Side-chain swaps in a nanobody against XoxI

The target is XoxI from Actinomycetes: MATTTATLDIPASPDSVWQLVGGFDSLPDWLPYIPTSRLGEGGRVRTLTNEDGGVIVERLESFDDKGRSYSYSILQAPFPVTDYLSTLIVHAGPDATTARVEWTGTFTPDGVSDDEAVALFHGIYRDGLAALHATITAGARITAGLSQRTV

The starting nanobody, numbered sequentially along its chain: QVQLVESGGGLVQAGDSLRLSCAASGRTDSIRAMAWFRQAPGKEREFVAAIKWKSGKTYYADSVRGRFTISKDNAKNTVNLRMNSLKSEDTAIYYCAAFEFFFVNVSYLPLLKGYWGQGTQVTVSS

Predicted complex (target, then binder):
């Protein structure tokens, strides 16, 4: 059983960040390399498809709207692990206009070393949080641009 | 289940060219990317080149960019690696790999589940 965590401070309130990331179907809204997500099984399963037609299927294991967190497992993916459980949580930042997002995974490496499995998922979580940051920042610029065009 | 068979390896002189080929068979409709990796004695396996199967987009390690070209033949489910201006540092066993998923960038490929060929030896003498 191995574990890894990535965190990133986001220049938006915890509620704003949660509105973007908290829906189990929301990955296409902030992860550009996952353009498609479709819910099944009453909203408990998401089927993710990347631009190349590759598929990942994940199951929602817990959801805490007040705590701004959810956890999920893998039903189908090309990753060399079993017993995968991951948690995404949005923490309050140092002030009301910032958040800290934490993405944690626990898993059993399968055919790779602990260090290799940790490097894989830490990289995935870090890249995902960087994409979140970029999405939040770009959205703010777009909104400001539209406001300036009101005449 | 996908099987991969490499061919085209051999002994060549520095400055020469060589062409590797990899034929995929079995359940090939699930393939999303194919790649070449290499492993020199006493070293870890390293990425050489990859091609996305649908789009044809190509990726190269810095050490081979401009000298090696990856290409595909969709009709034959074959990927090729043309290696020009070979150097002694290119001496390695070259492995073909196929993946049902391309994720973010090529650095993830060796960590994903994939299908691998048996390898073909390329030896570049000075």
């Amino acid at each position: 059983m191995a574990t890894t965590t990535a965190t990133l401070d986001i220049p938006a309130s915890p509620d704003s960040v949660w509105q973007l990331v908290g829906g189990f179907d929301s990955l296409p809204d902030w992860l550009p390399y996952i353009p498609t997500s479709r819910l099944g099984e009453g909203g408990r399963v998401r089927t993710l498809t990347n631009e190349d037609g590759g598929v990942i299927v994940e199951r929602l294991e817990s959801f805490d709207d007040k705590g701004r967190s959810y956890s999920y497992s893998i039903l189908q993916a090309p990753f060399p692990v079993t017993d995968y459980l991951s948690t995404l949580i949005v923490h309050a930042g140092p002030d009301a206009t910032t958040a800290r997002v934490e993405w944690t995974g626990t898993f059993t490496p399968d055919g790779v070393s602990d260090d290799e499995a940790v490097a894989l998922f830490h990289g995935i979580y870090r890249d995902g949080l960087a994409a979140l940051h970029a999405t939040i920042t770009a959205g703010a610029r777009i909104t400001a641009g539209l406001s300036q065009r009101t005449v | 289940q996908v099987q991969l068979v490499e061919s085209g390896g051999g002994l060549v002189q520095a400055g020469d060219s060589l062409r590797l080929s990899c034929a995929a068979s079995g359940r090939t409709d699930s393939i999303r990317a194919m790649a070449w990796f290499r492993q020199a004695p006493g070293k870890e396996r390293e990425f050489v080149a990859a091609i996305k199967w649908k789009s044809g987009k190509t990726y190269y390690a810095d050490s081979v960019r401009g000298r090696f070209t990856i290409s595909k033949d969709n009709a034959k489910n074959t990927v090729n690696l043309r290696m020009n201006s070979l150097k002694s540092e290119d001496t390695a066993i070259y492995y073909c790999a196929a993946f049902e998923f391309f994720f973010v960038n090529v650095s993830y490929l060796p960590l994903l589940k994939g299908y691998w060929g048996q390898g073909t030896q390329v030896t570049v003498s000075s």

All structures here are modeled, and every verdict on binding is a prediction drawn from those models rather than a measurement.

Q: What does Y108W, in the binder's CDR3, do to the starting design?

A: The calculation favors it, and it becomes the baseline. Y108 lies against the target helix at L120, G123 and I124, hydrogen bonding to the backbone and to D127. Tryptophan gives up those bonds but keeps the packing and extends it to D127. A broad ring probably suits this surface, where glycine leaves room for a close approach.

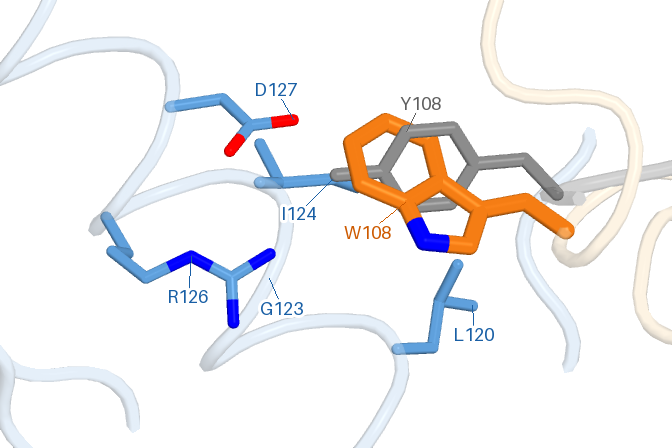
Y108W, with the old side chain in gray, the new in orange, and target residues L120, G123, I124, R126 and D127 in blue. These views use one predicted model apiece and draw its polar contacts as dashes; the text counts only contacts that most of the models share.

Q: How does F101W, also in CDR3, compare?

A: It scores about level, so the baseline stays. Both rings cover the target's strand residues N50, G54, V55 and I56. Tryptophan reaches target I34 but leaves P78, and binder F102 loses its backbone hydrogen bond to N50. The gains and losses may cancel.

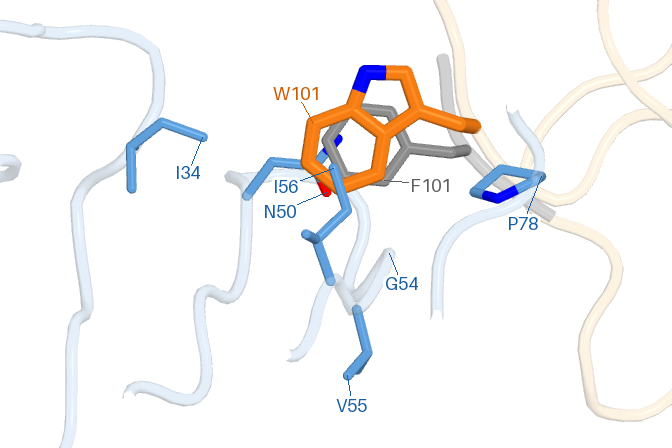
F101W with target I34, N50, G54, V55, I56 and P78.

Q: What happens with S55D in CDR2?

A: The calculation is essentially indifferent, and the swap is not kept. Serine has no steady contact with the target. Aspartate puts a negative charge near target D52, at no evident cost.

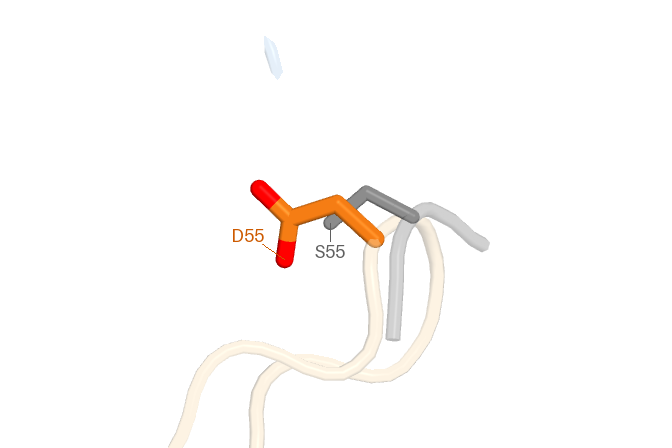
S55D, with no target residue near enough to draw.

Q: What about F102H in CDR3?

A: It is strongly disfavored by the calculation and is dropped. F102 hydrogen bonds through its backbone to target N50, whereas the histidine variant cannot be placed on the target with confidence. The smaller, more polar ring may support the loop poorly, but there are no reliable contacts to confirm this.

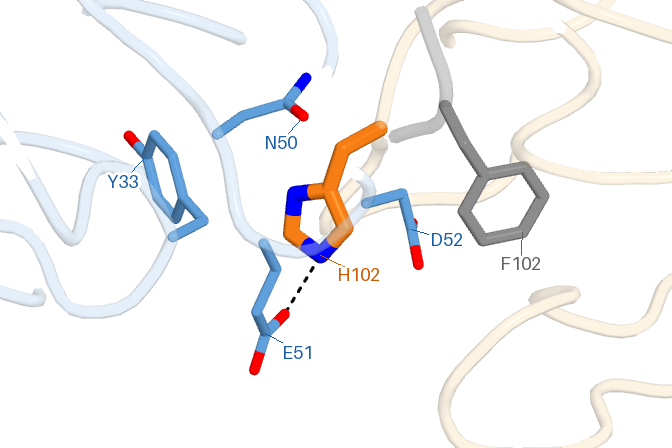
F102H with target Y33, N50, E51 and D52.

Q: How does the CDR3 pair S107N/W108Y fare?

A: It is inferior by the score, so S107 and W108 stay. Neither serine nor asparagine at 107 holds a steady target contact. Tyrosine regains its hydrogen bonds to the target helix but gives up the packing against D127. This agrees with the earlier preference for tryptophan, though S107N may also contribute.

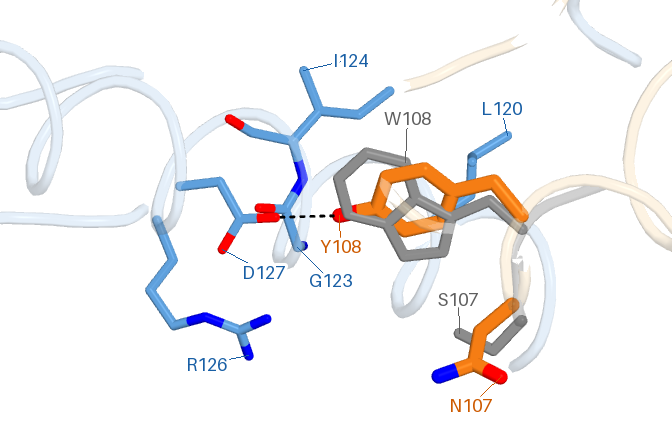
S107N/W108Y with target L120, G123, I124, R126 and D127.

Q: What follows from L112M in CDR3?

A: The swap is computed to be unfavorable and is set aside. Leucine rests against target F79, while methionine also reaches P78 and L120. The wider contact does not explain the loss; perhaps branched leucine fits more snugly than a flexible chain.

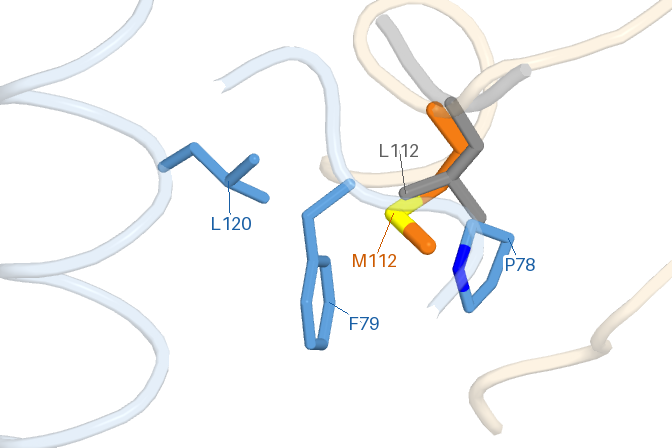
L112M with target P78, F79 and L120.

Q: What if K52R in CDR2 is combined with F101W?

A: K52R/F101W is superior by the score and becomes the baseline. Arginine preserves lysine's salt bridges to the target's acidic loop residues E51 and D52, with its packing shifted from D52 to E51. W101 adds target I34, this time without leaving P78. Binder K113 also gains a salt bridge to target D110, while F102 loses its bond to N50. Since F101W alone is neutral, arginine probably matters, either by itself or together with the tryptophan.

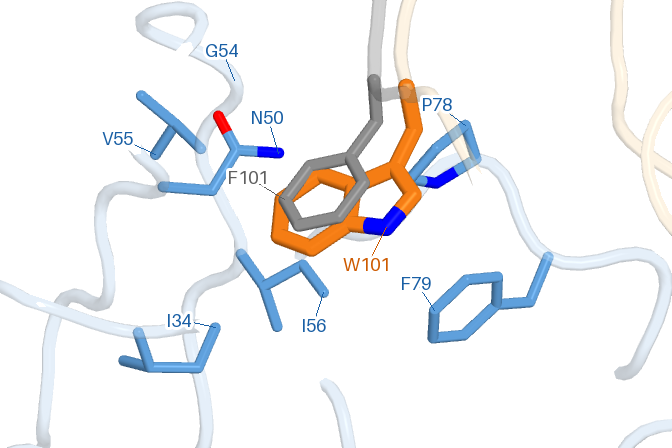
F101W in the K52R/F101W variant, with target I34, N50, G54, V55, I56, P78 and F79.

Q: Where does P110R, in CDR3, leave the design?

A: It is computed to be favorable and joins the baseline. Proline makes no steady target contact, but arginine forms a salt bridge with E116 on the target helix. Its length and positive charge appear to put a previously unpaired position to use.

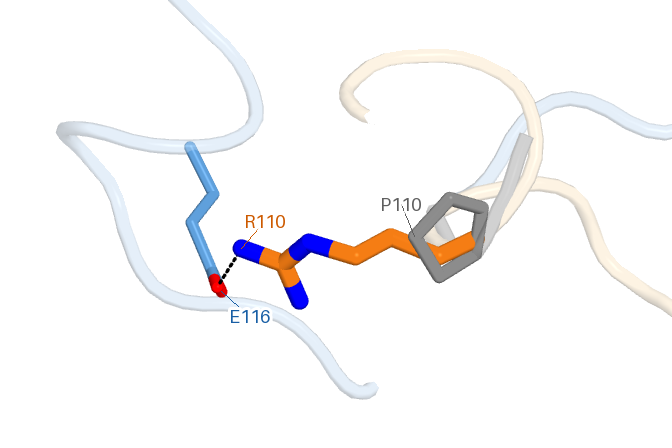
P110R with target E116.

Q: And R110N at the same position?

A: The calculation disfavors it, so arginine stays. Short, neutral asparagine loses the salt bridge to target E116 and, like proline, finds no lasting partner. Polarity alone seems insufficient here.

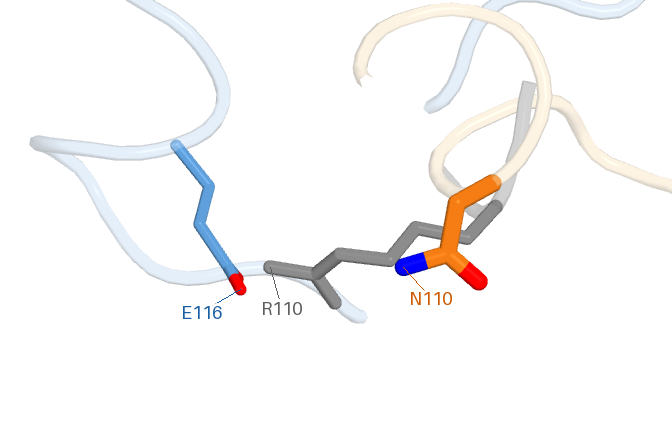
R110N with target E116.

Q: What is the effect of R52H in CDR2?

A: The variant is far inferior by the score and is discarded. Histidine hydrogen bonds to and rests against target D52, but the salt bridges to E51 and D52 disappear. Binder R32 also loses contact with target G53 and G54. A short, mostly uncharged side chain is probably a poor match for this acidic loop.

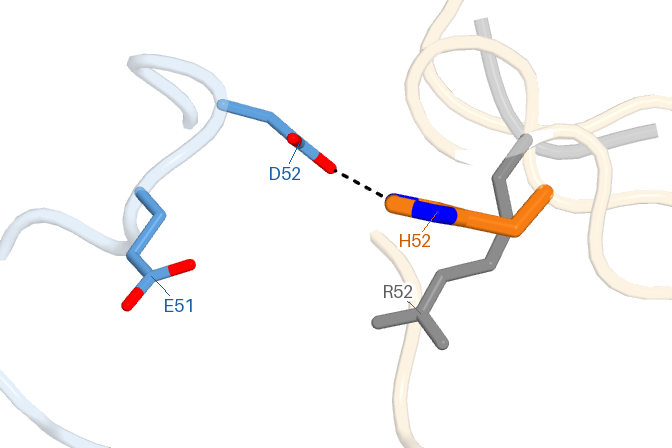
R52H with target E51 and D52.

Q: How does K113S in CDR3 turn out?

A: It is disfavored by the calculation, and lysine remains. K113 lies along the target loop at P78, F79 and P80 and forms a salt bridge with target D110. Serine keeps the backbone-to-backbone bond with P78 and adds hydrogen bonds to the loop's backbone, but loses the salt bridge and the packing on F79 and P80. Length and charge seem worth more than the added bonds.

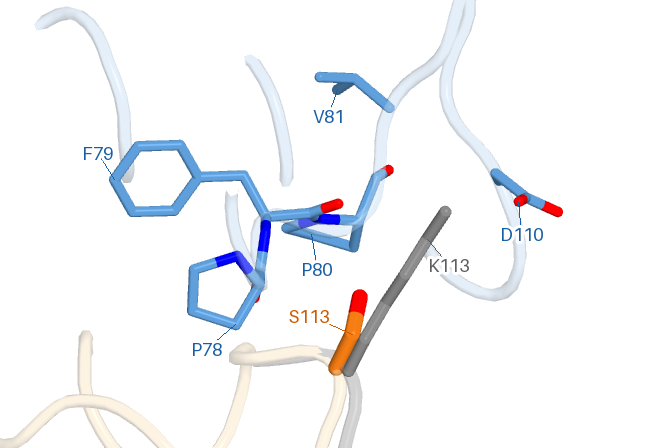
K113S with target P78, F79, P80, V81 and D110.

Q: What does F102W do in CDR3?

A: The score hardly moves, and the baseline keeps phenylalanine. F102 now only grazes target D52, and tryptophan just brushes N50 and D52. Set beside the histidine result, this suggests that the position accepts a large hydrophobic ring for reasons other than direct contact.

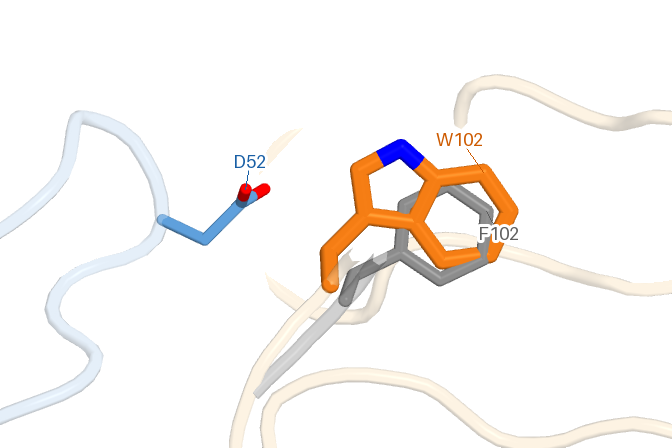
F102W with target D52.

Q: What comes of R32M/W101L, in CDR1 and CDR3?

A: The pair is computed to be unfavorable and is not carried forward. Methionine still lies against target D52, G53 and G54, but lacks arginine's hydrogen bonds to the backbone of D52 and G53. Leucine picks up target F79 while losing I34, N50 and V55. Either loss could be responsible.

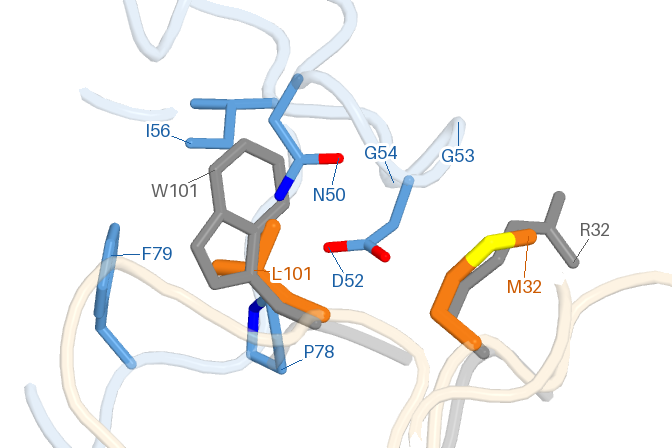
R32M/W101L with target N50, D52, G53, G54, I56, P78 and F79.

Q: What does R32T, in CDR1, do on its own?

A: It is inferior by the score, so R32 stays. Threonine touches only target D52, giving up the backbone hydrogen bonds and the contact with G53 and G54. Arginine's reach and hydrogen bond donors likely suit the backbone exposed around these glycines.

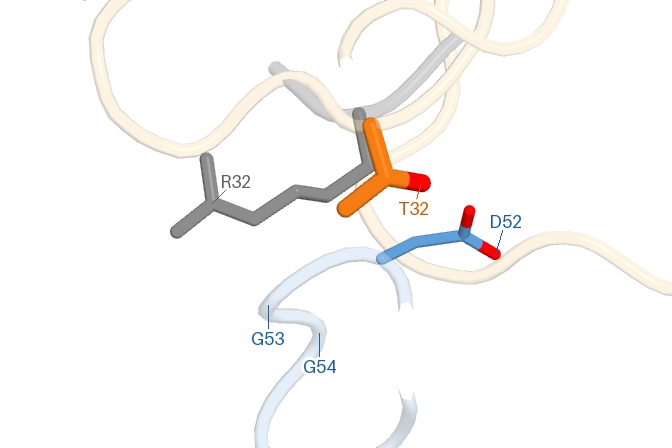
R32T with target D52, G53 and G54.

Q: How does R52K/L111V, in CDR2 and CDR3, compare?

A: The calculation disfavors it heavily, and the baseline stands. Lysine retains the salt bridges to target E51 and D52, and valine keeps leucine's contact with target E116 while adding L120. The contacts do not account for so large a drop, and neither swap can be blamed alone.

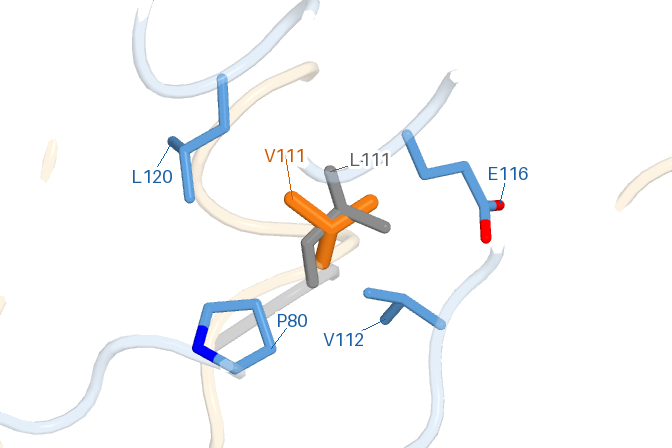
L111V in the R52K/L111V variant, with target P80, V112, E116 and L120.

The best design carries K52R/F101W/Y108W/P110R. It is far superior to the start by the score, and its interface is predicted with confidence.

Its sequence is: QVQLVESGGGLVQAGDSLRLSCAASGRTDSIRAMAWFRQAPGKEREFVAAIRWKSGKTYYADSVRGRFTISKDNAKNTVNLRMNSLKSEDTAIYYCAAFEWFFVNVSWLRLLKGYWGQGTQVTVSS

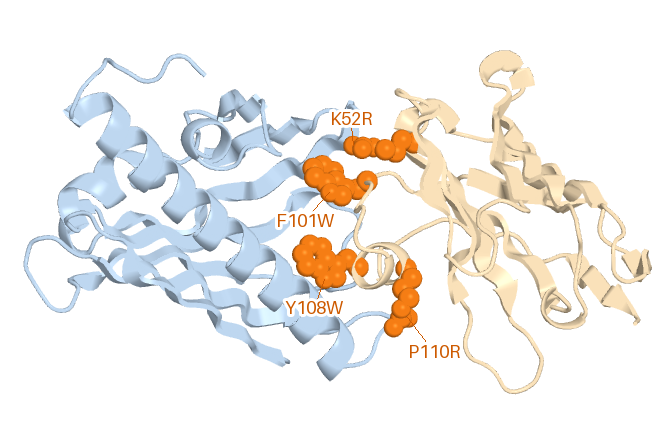
The final complex, with the target in pale blue, the binder in pale orange and the changed side chains as orange spheres.

Against XoxI, the predictions favor large aromatic rings supported by long, positively charged side chains. Binder position 108 does best with tryptophan over the target helix at L120, G123 and I124. Position 101 covers the strands around G54 to I56, with tryptophan and phenylalanine level when compared directly. Binder F103 and L112 lie against target F79, and leucine is preferred to methionine at 112.

Among the charged positions, the models favor arginine at binder 52 for target E51 and D52, arginine at 110 for target E116, and lysine at 113 for target D110 and the P78 loop. Arginine at 32 supplies hydrogen bonds to the target backbone at D52 and G53.

The predictions argue against short, neutral replacements at these basic positions, against histidine in place of the hydrophobic ring at 102, and against the R52K/L111V combination. Extra hydrogen bonds or a wider spread of contacts do not by themselves improve predicted binding.